# Mutating a minibinder against a Cohnella Lrp/AsnC regulator

The starting design is a 92-residue minibinder that lays its eighth strand alongside a strand of its target, a leucine-responsive regulatory protein of the Lrp/AsnC family from Cohnella. All structures and binding outcomes here are predictions, with no experimental measurements behind them.

Target sequence: MVNQAIDDIDLRILNALLNNALLSNKEIGETVHLTGQAVGARVRKLQDLGVIEGYTLRWNPELIGLHVHAFLIVFMNANHTHQAFLEFVRSTEAVTEVHRVGGEGCYWLRVRISTVAALNKLLEDVLKFGNYKLSISIEKVK

Starting design: DRLSASDASAAGITEVERSIEDGKTYYKVTFRDGSELEFSEDDDNFKKGQEQSVKANGKDLTVYLYKTKDSYVIQFYDKDTKQLLELFGFRR

In silico complex, binder last:
């Protein structure tokens, strides 16, 4: 299905934007041998198809005081209140990413928070939903 | 109750198991090198708030058993750098 709507040139444009979303259509066109107008049409197609969901930026949370980066696996007790758990995590700013996972646990969370003390307070709230395992991110390697 | 950890764990922990026998809670921590640490909620070092040292996978760790109103939390620190590595939380 994807091959009918998306060709190799589209993928090269996507890759250029994945590496630097501030590239102009003209700049991309120079590398894929298209006009800026033709690149723009292909970018719009990728957005319309949902291949490009949007744009954001990379940031360094530590430099703005978020010194604890951790990964949290929650083992839901009883499993009867998944809705309550989802409301909790969606309202919790320190939880920046949530996945319902297969394998170990029920949910995987990324946590970015200021201190270990703040982390411990958050974990008191998480415990209401089940046991947990938390690993501190020691080093970002990629 | 049983919590698994990956082989990539910074503390080298593969599993933390909680069991309850005769109303008393026991913990067993298994490390990647196959070594084990066993303790209970009645361990004097943890009841006094003292840390316990463990050597596993060539790494020296500091272990705390931390009790809250509704839980036990097991904390693992790198003994040399004092960096927090992992926490496991079990409901009481």
């Amino acid at each position: 299905m994807v091959n009918q709507a998306i060709d190799d040139i589209d993928l090269r444009i996507l890759n250029a934007l994945l590496n630097n979303a501030l590239l102009s259509n003209k700049e991309i066109g120079e590398t894929v041998h298209l006009t800026g107008q033709a690149v723009g049409a292909r970018v719009r197609k990728l957005q319309d198809l949902g291949v490009i969901e949007g744009y954001t930026l990379r940031w360094n949370p530590e430099l703005i005081g978020l010194h604890v980066h951790a990964f949290l696996i929650v083992f839901m007790n009883a499993n009867h209140t998944h809705q309550a758990f989802l409301e909790f995590v969606r309202s919790t700013e320190a939880v920046t990413e949530v996945h319902r996972v297969g394998g170990e646990g029920c949910y995987w969370l990324r946590v970015r928070i200021s201190t270990v003390a703040a982390l411990n307070k958050l974990l008191e709230d998480v415990l209401k939903f089940g046991n947990y395992k938390l690993s501190i991110s020691i080093e970002k390697v990629k | 109750d049983r919590l698994s950890a990956s082989d990539a764990s910074a503390a080298g922990i593969t599993e933390v198991e909680r069991s309850i026998e005769d109303g008393k809670t026991y913990y067993k921590v298994t490390f990647r090198d196959g070594s084990e640490l066993e303790f209970s909620e009645d361990d004097d070092n943890f009841k006094k708030g003292q840390e316990q040292s463990v050597k596993a996978n060539g790494k020296d760790l500091t272990v705390y058993l931390y009790k809250t109103k509704d839980s036990y939390v097991i904390q693992f620190y790198d003994k040399d750098t004092k960096q927090l590595l992992e926490l496991f939380g079990f409901r009481r």

The binder's Leu85, Leu87 and Gly89 form backbone hydrogen bonds with the target's Ile136, Leu134 and Tyr132, respectively. Nearby, binder Leu84, Ser71 and Arg91 reach helical target residues, including Val116 and Leu127, while the binder's first strand meets target Phe75, Glu104, Asn131 and Lys133.

## Step 1: p.Gln83Arg and p.Gly89Arg

Introducing p.Gln83Arg and p.Gly89Arg makes predicted binding weaker. Binder Gln83 originally rests against target Ile138, and Gly89 pairs with target Tyr132, but the variant cannot be placed reliably. A long, charged side chain replacing glycine may crowd the paired strands, although either mutation could be responsible.

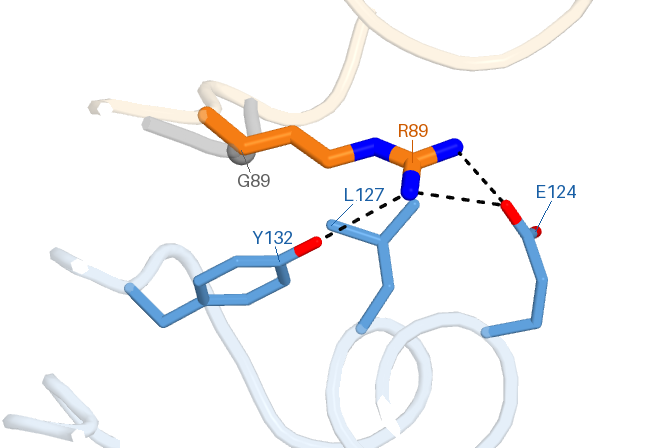
Close-up of p.Gly89Arg near target Glu124, Leu127 and Tyr132, with the old residue gray, the new one orange and the target's residues blue. Dashes in these pictures mark polar contacts in a single prediction; the text follows the consensus of the predictions, so the two can differ.

## Step 2: p.Ile13Val and p.Glu51Pro

With p.Ile13Val and p.Glu51Pro included, the binder is expected to track the best design so far closely. Neither loop position holds a lasting target contact, before or after. Binder Phe90 loses its packing against target Asn131 at little apparent cost. The starting design stays.

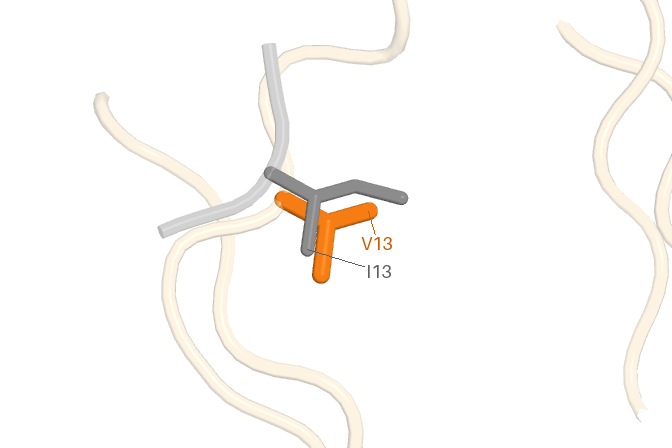
Close-up of p.Ile13Val, with no target residue near enough to draw.

## Step 3: p.Val73Ile and p.Gly89Arg

Together, p.Val73Ile and p.Gly89Arg are predicted to be detrimental to binding. Binder Val73 only grazes target Tyr132, the backbone partner of Gly89, and enlarging both leaves the binding geometry uncertain. The recurrence of Arg89 suggests limited room there, though it is again accompanied by another mutation.

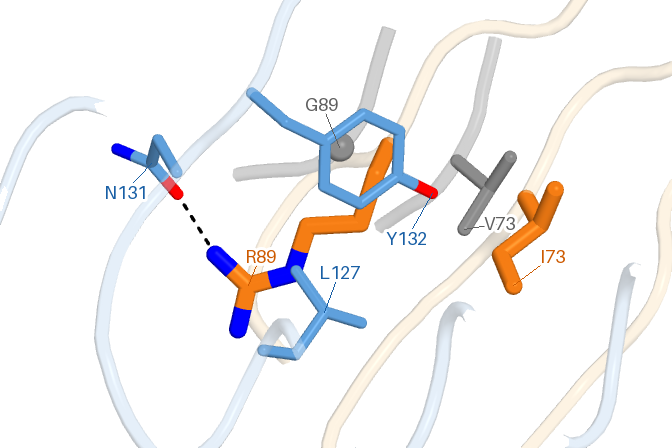
Close-up of p.Gly89Arg and p.Val73Ile near target Leu127, Asn131 and Tyr132.

## Step 4: p.Ala10Asp, p.Phe90Trp and p.Arg91Tyr

Set against the best design so far, the p.Ala10Asp, p.Phe90Trp and p.Arg91Tyr variant shows inferior modelled binding. Beforehand, binder Ala10 brushes target Ile138 and Phe90 lies against target Asn131. Binder Arg91 packs against target Leu127 and Gly130 and hydrogen-bonds to Lys128 and Asn131. No dependable arrangement emerges afterwards. Tyrosine may be too rigid to replace arginine's flexible reach, but its effect is not isolated.

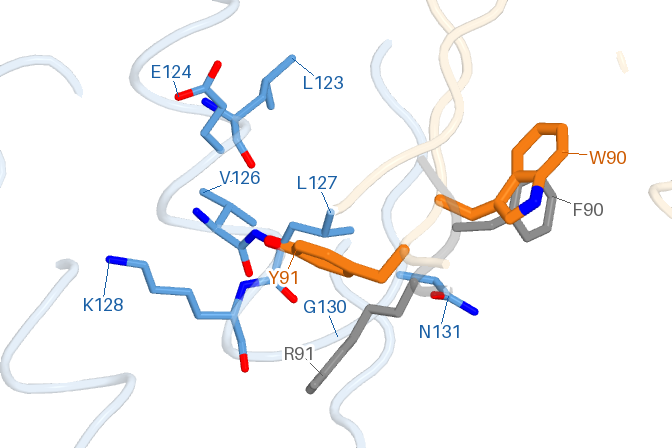
Close-up of p.Arg91Tyr and p.Phe90Trp, overlaid on the earlier pose, near target Leu127, Lys128, Gly130 and Asn131.

## Step 5: p.Asp1Asn and p.Val73Ala

The computed effect of p.Asp1Asn and p.Val73Ala on binding is roughly neutral. The hydrogen bond from binder position 1 to target Asn131 fades to a light touch, while Ala73 skims target Tyr132 as valine does. Binder Gln83 and Leu85 lose packing against target Ile138. These contacts appear dispensable here, and the mutations are not kept.

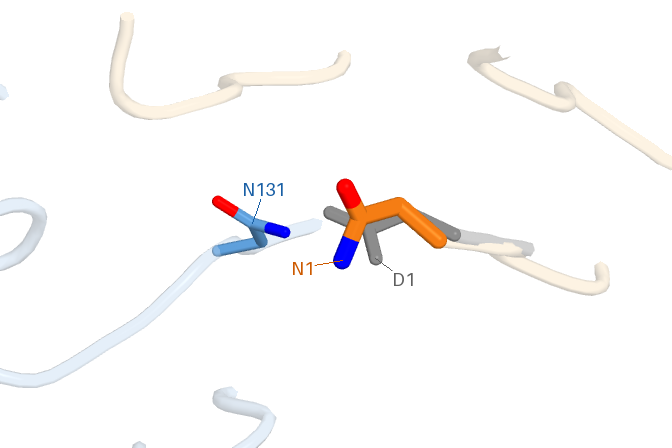
Close-up of p.Asp1Asn beside target Asn131.

## Step 6: p.Ala10Arg, p.Phe88Pro and p.Phe90Leu

Following p.Ala10Arg, p.Phe88Pro and p.Phe90Leu, the complex is predicted to be less stable. The original binder residues meet target Ile138, Lys133 and Asn131, respectively; the variant's position is unresolved. Proline lacks an amide hydrogen and restricts the backbone, so it plausibly distorts the pairing strand, though the other mutations may contribute.

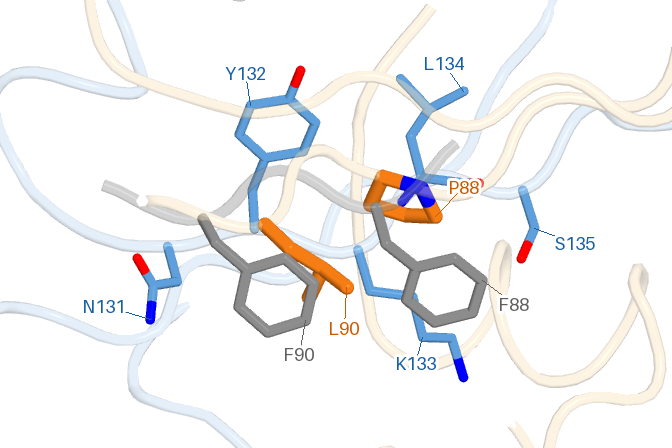
Close-up of p.Phe88Pro and p.Phe90Leu, overlaid on the earlier pose, along target Asn131 to Ser135.

## Step 7: p.Glu38Ile and p.Phe88Ile

Introducing p.Glu38Ile and p.Phe88Ile makes predicted binding stronger. Binder position 38 has no persistent target contact in either form, and Ile88 only brushes target Tyr132 and Lys133, whereas phenylalanine packs against Lys133. Binder Phe90 also loses its packing on target Asn131, and Arg91 its bond to target Lys128. The contacts do not explain the gain, though isoleucine's preference for strands might help. Both mutations carry forward.

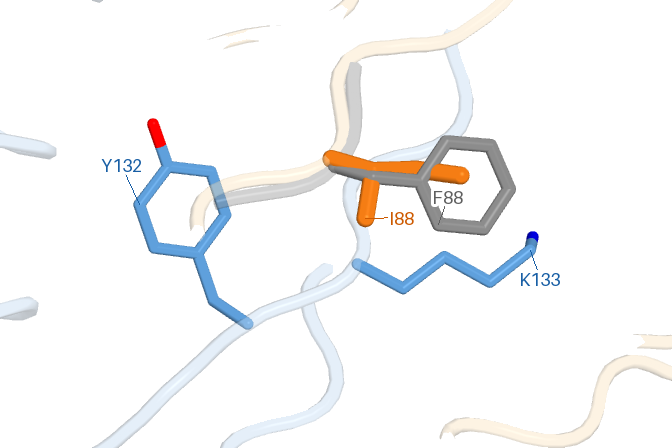
Close-up of p.Phe88Ile beside target Tyr132 and Lys133.

## Step 8: p.Ser4Thr and p.Asn57Asp

With p.Ser4Thr and p.Asn57Asp included, the binder is expected to underperform the best design so far. Binder Ser4 sits lightly against target Phe75, Glu104 and Lys133, while Asn57 has no regular partner on the target. The variant finds no reliable placement. Threonine's extra methyl group may fit poorly, but an indirect effect of Asp57 remains possible.

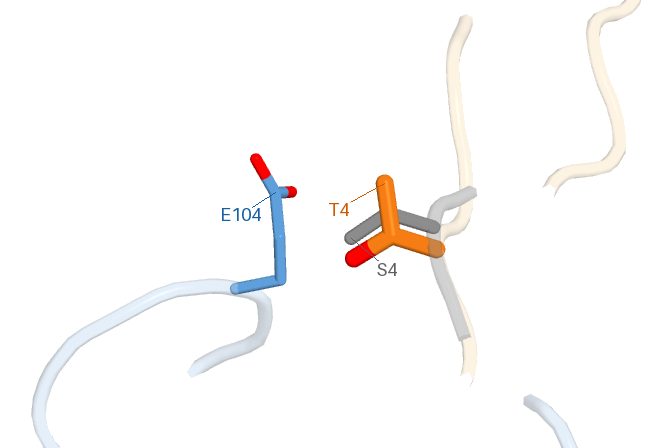
Close-up of p.Ser4Thr beside target Glu104.

## Step 9: p.Leu87Phe and p.Ile88Val

Applied together, p.Leu87Phe and p.Ile88Val are predicted to be highly detrimental. Binder Leu87 both packs against and pairs with target Leu134, whereas Ile88 makes only glancing contact. The variant's contacts cannot be assigned with confidence. An aromatic ring too large for the space at position 87 is the likelier explanation, though unproven.

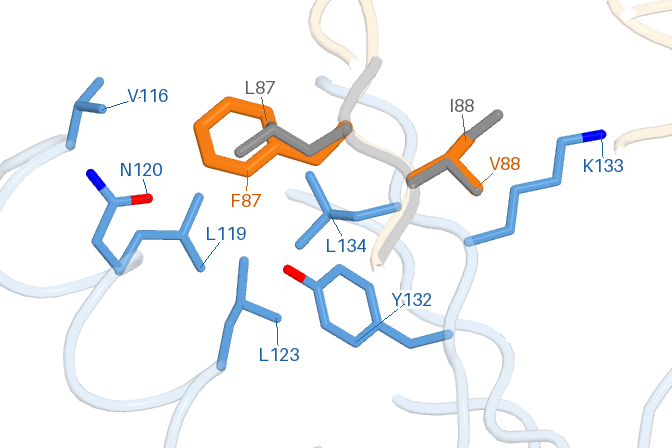
Close-up of p.Leu87Phe and p.Ile88Val near target Leu123, Tyr132, Lys133 and Leu134.

## Step 10: p.Ser71Gly, p.Leu87Val and p.Ile88Phe

Compared with the best design so far, the p.Ser71Gly, p.Leu87Val and p.Ile88Phe variant shows far superior modelled binding. Binder Val87 keeps the backbone bond to target Leu134 and extends its packing to Leu123 and Tyr132. The restored Phe88 lies against target Lys133. Binder Gly71 largely withdraws from target Leu127, which Asp70 now contacts.

Elsewhere, binder Gln75 gains a hydrogen bond to target Asn120, and Arg91 regains its bond to target Lys128. Binder Ala5 and Gln83 lose packing, and Glu86 loses a salt bridge with target Lys133. Smaller residues at 71 and 87 may let the binder settle against the target's helix, but the credit cannot be divided. All three mutations are kept.

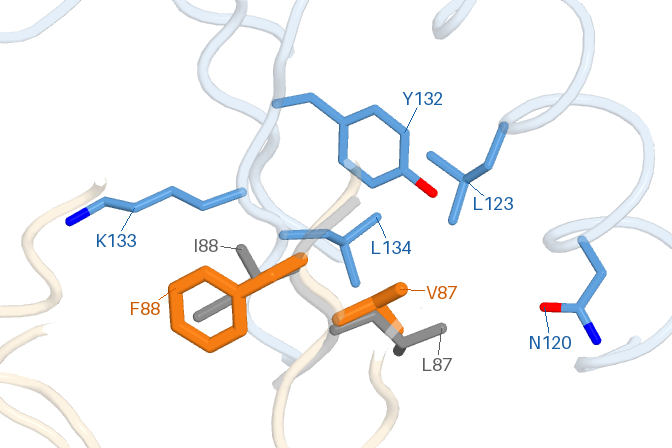
Close-up of p.Leu87Val and p.Ile88Phe near target Leu123, Tyr132, Lys133 and Leu134.

## Step 11: p.Tyr77Ile and p.Glu86Lys

The computed effect of p.Tyr77Ile and p.Glu86Lys on binding is unfavorable. Binder position 77 loses its faint contact with target Val116. Lys86 hydrogen-bonds to target Ser135, which glutamate only grazes, and binder Leu85 gains packing against target Ile138. These gains do not account for the result; repulsion between Lys86 and target Lys133 is one possibility.

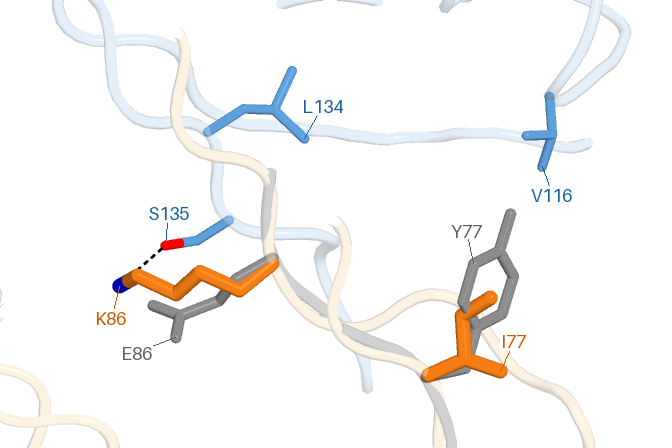
Close-up of p.Glu86Lys and p.Tyr77Ile near target Val116, Leu134 and Ser135.

## Step 12: p.Asp70Glu, p.Leu85His and p.Val87Ala

Following p.Asp70Glu, p.Leu85His and p.Val87Ala, the complex is predicted to be less stable. Binder Glu70 adds contact with target Lys128 and His85 with target Ile138, and the backbone pairing survives. Ala87, however, retains only target Leu134, losing Leu123 and Tyr132. Alanine probably underfills the hydrophobic space that valine occupies.

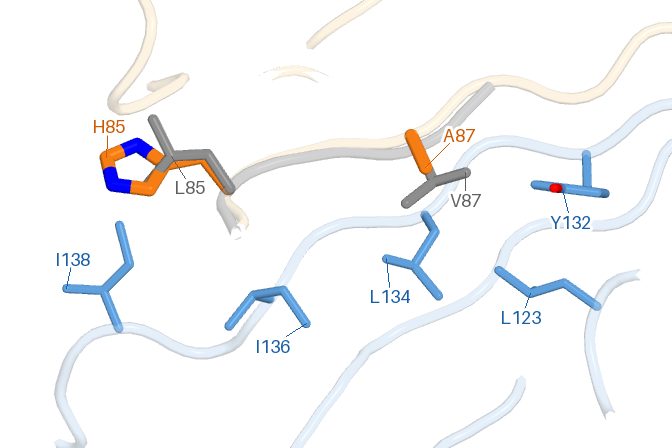
Close-up of p.Val87Ala and p.Leu85His near target Leu123, Tyr132, Leu134, Ile136 and Ile138.

## Step 13: p.Val73Ala and p.Phe90Glu

Introducing p.Val73Ala and p.Phe90Glu makes predicted binding much weaker. The binder shifts on the target, and position 73 loses its slight contact with target Tyr132. Binder Phe90 grazes target Leu127 and Asn131, but Glu90 only Leu127. Because Ala73 is tolerated in step 5, albeit in an earlier design, suspicion falls on placing a charge beside the hydrophobic leucine.

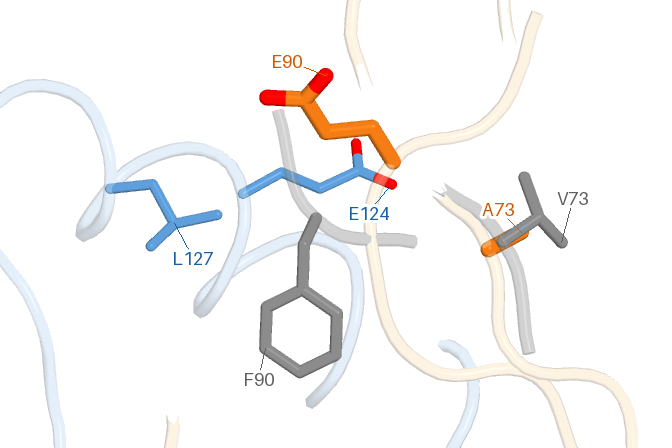
Close-up of p.Phe90Glu and p.Val73Ala near target Glu124 and Leu127, with the old binder overlaid on the new pose.

## Step 14: p.Tyr64Arg and p.Leu65Ala

With p.Tyr64Arg and p.Leu65Ala included, the binder is expected to outbind the best design so far. Both positions lie in its sixth strand, without sustained target contact before or after. The interface contacts offer no explanation, so any benefit is presumably indirect. Both mutations carry forward.

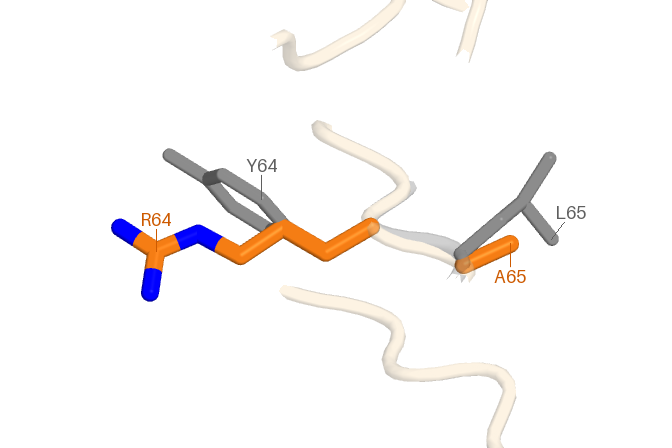
Close-up of p.Tyr64Arg and p.Leu65Ala, with no target residue near enough to draw.

## Step 15: p.Leu3Ser, p.Ser4Leu and p.Gln75Pro

Applied together, p.Leu3Ser, p.Ser4Leu and p.Gln75Pro are predicted to be detrimental. Binder position 3 loses its packing against target Phe75 and Asn131. Position 4 gives up hydrogen bonds to target Glu104 and Lys133, and position 75 its bond to target Asn120. Binder Asp1 also releases target Asn131. New contacts between binder Glu86 and target Ser135 apparently cannot offset removing both hydrophobic bulk and hydrogen-bonding groups.

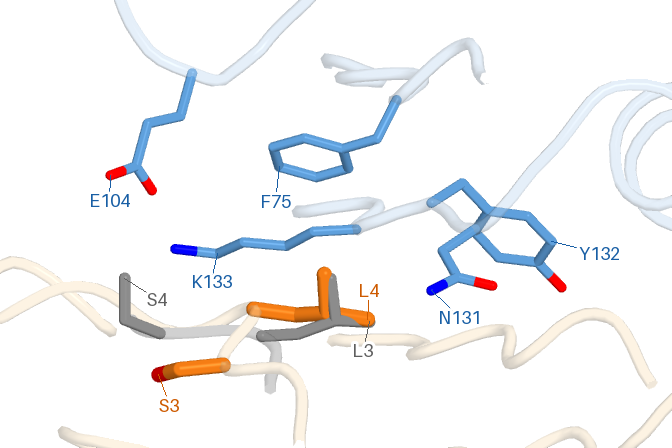
Close-up of p.Ser4Leu and p.Leu3Ser near target Phe75, Glu104, Asn131 and Lys133.

## Step 16: p.Gly89Trp and p.Arg91Gln

Against the best design so far, the p.Gly89Trp and p.Arg91Gln variant shows far inferior modelled binding. Binder Gly89 pairs with target Tyr132, while Arg91 spans target His80, Leu127, Lys128, Gly130 and Asn131. The variant has no trustworthy placement. Tryptophan may obstruct strand pairing, as suspected for Arg89, and glutamine lacks arginine's length and charge.

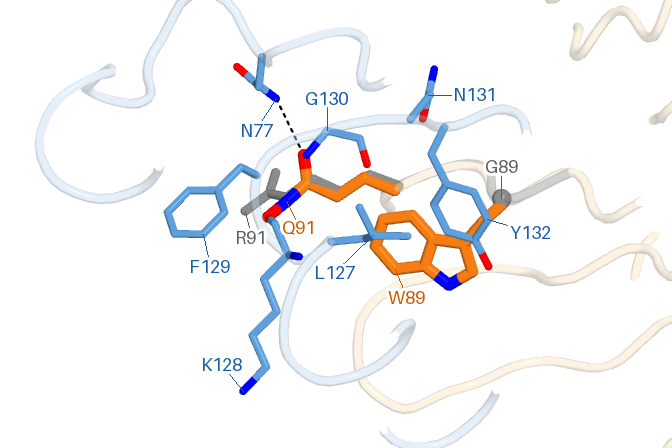
Close-up of p.Arg91Gln and p.Gly89Trp near target Leu127, Lys128, Gly130, Asn131 and Tyr132.

## The resulting design and the target's preferences

The best design overall comes from step 14 and carries p.Glu38Ile, p.Tyr64Arg, p.Leu65Ala, p.Ser71Gly and p.Leu87Val. It is predicted to bind far better than the start, with a confidently modelled interface.

Final design: DRLSASDASAAGITEVERSIEDGKTYYKVTFRDGSELIFSEDDDNFKKGQEQSVKANGKDLTVRAYKTKDGYVIQFYDKDTKQLLEVFGFRR

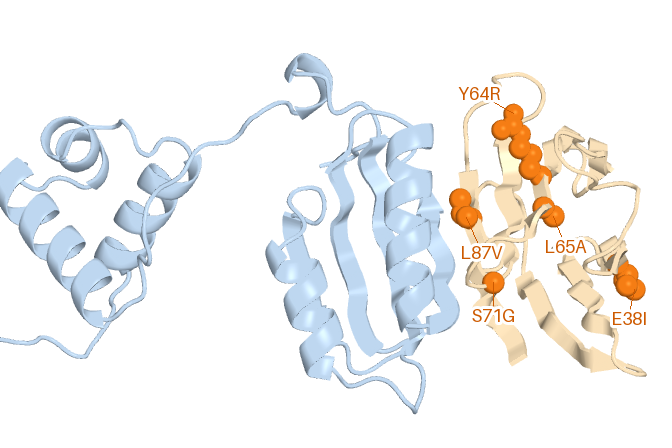
The whole final complex, with the target pale blue, the binder pale orange and side chains differing from the start as orange spheres.

The predictions favor an intact binder strand, paired through positions 85, 87 and 89 with target Ile136, Leu134 and Tyr132. They point to a compact hydrophobic residue, valine, at binder position 87, glycine at 89 and a long, hydrogen-bonding arginine at 91. Around this core, the favored binder has leucines at 3 and 84 against target Phe75 and Val116, phenylalanine at 88 against target Lys133, and polar Ser4 and Gln75 facing target Glu104 and Asn120.

The same predictions argue against bulk at binder position 89, phenylalanine or alanine at 87, glutamate at 90 and proline in the contacting strands. Since every step combines mutations, these preferences remain inferences.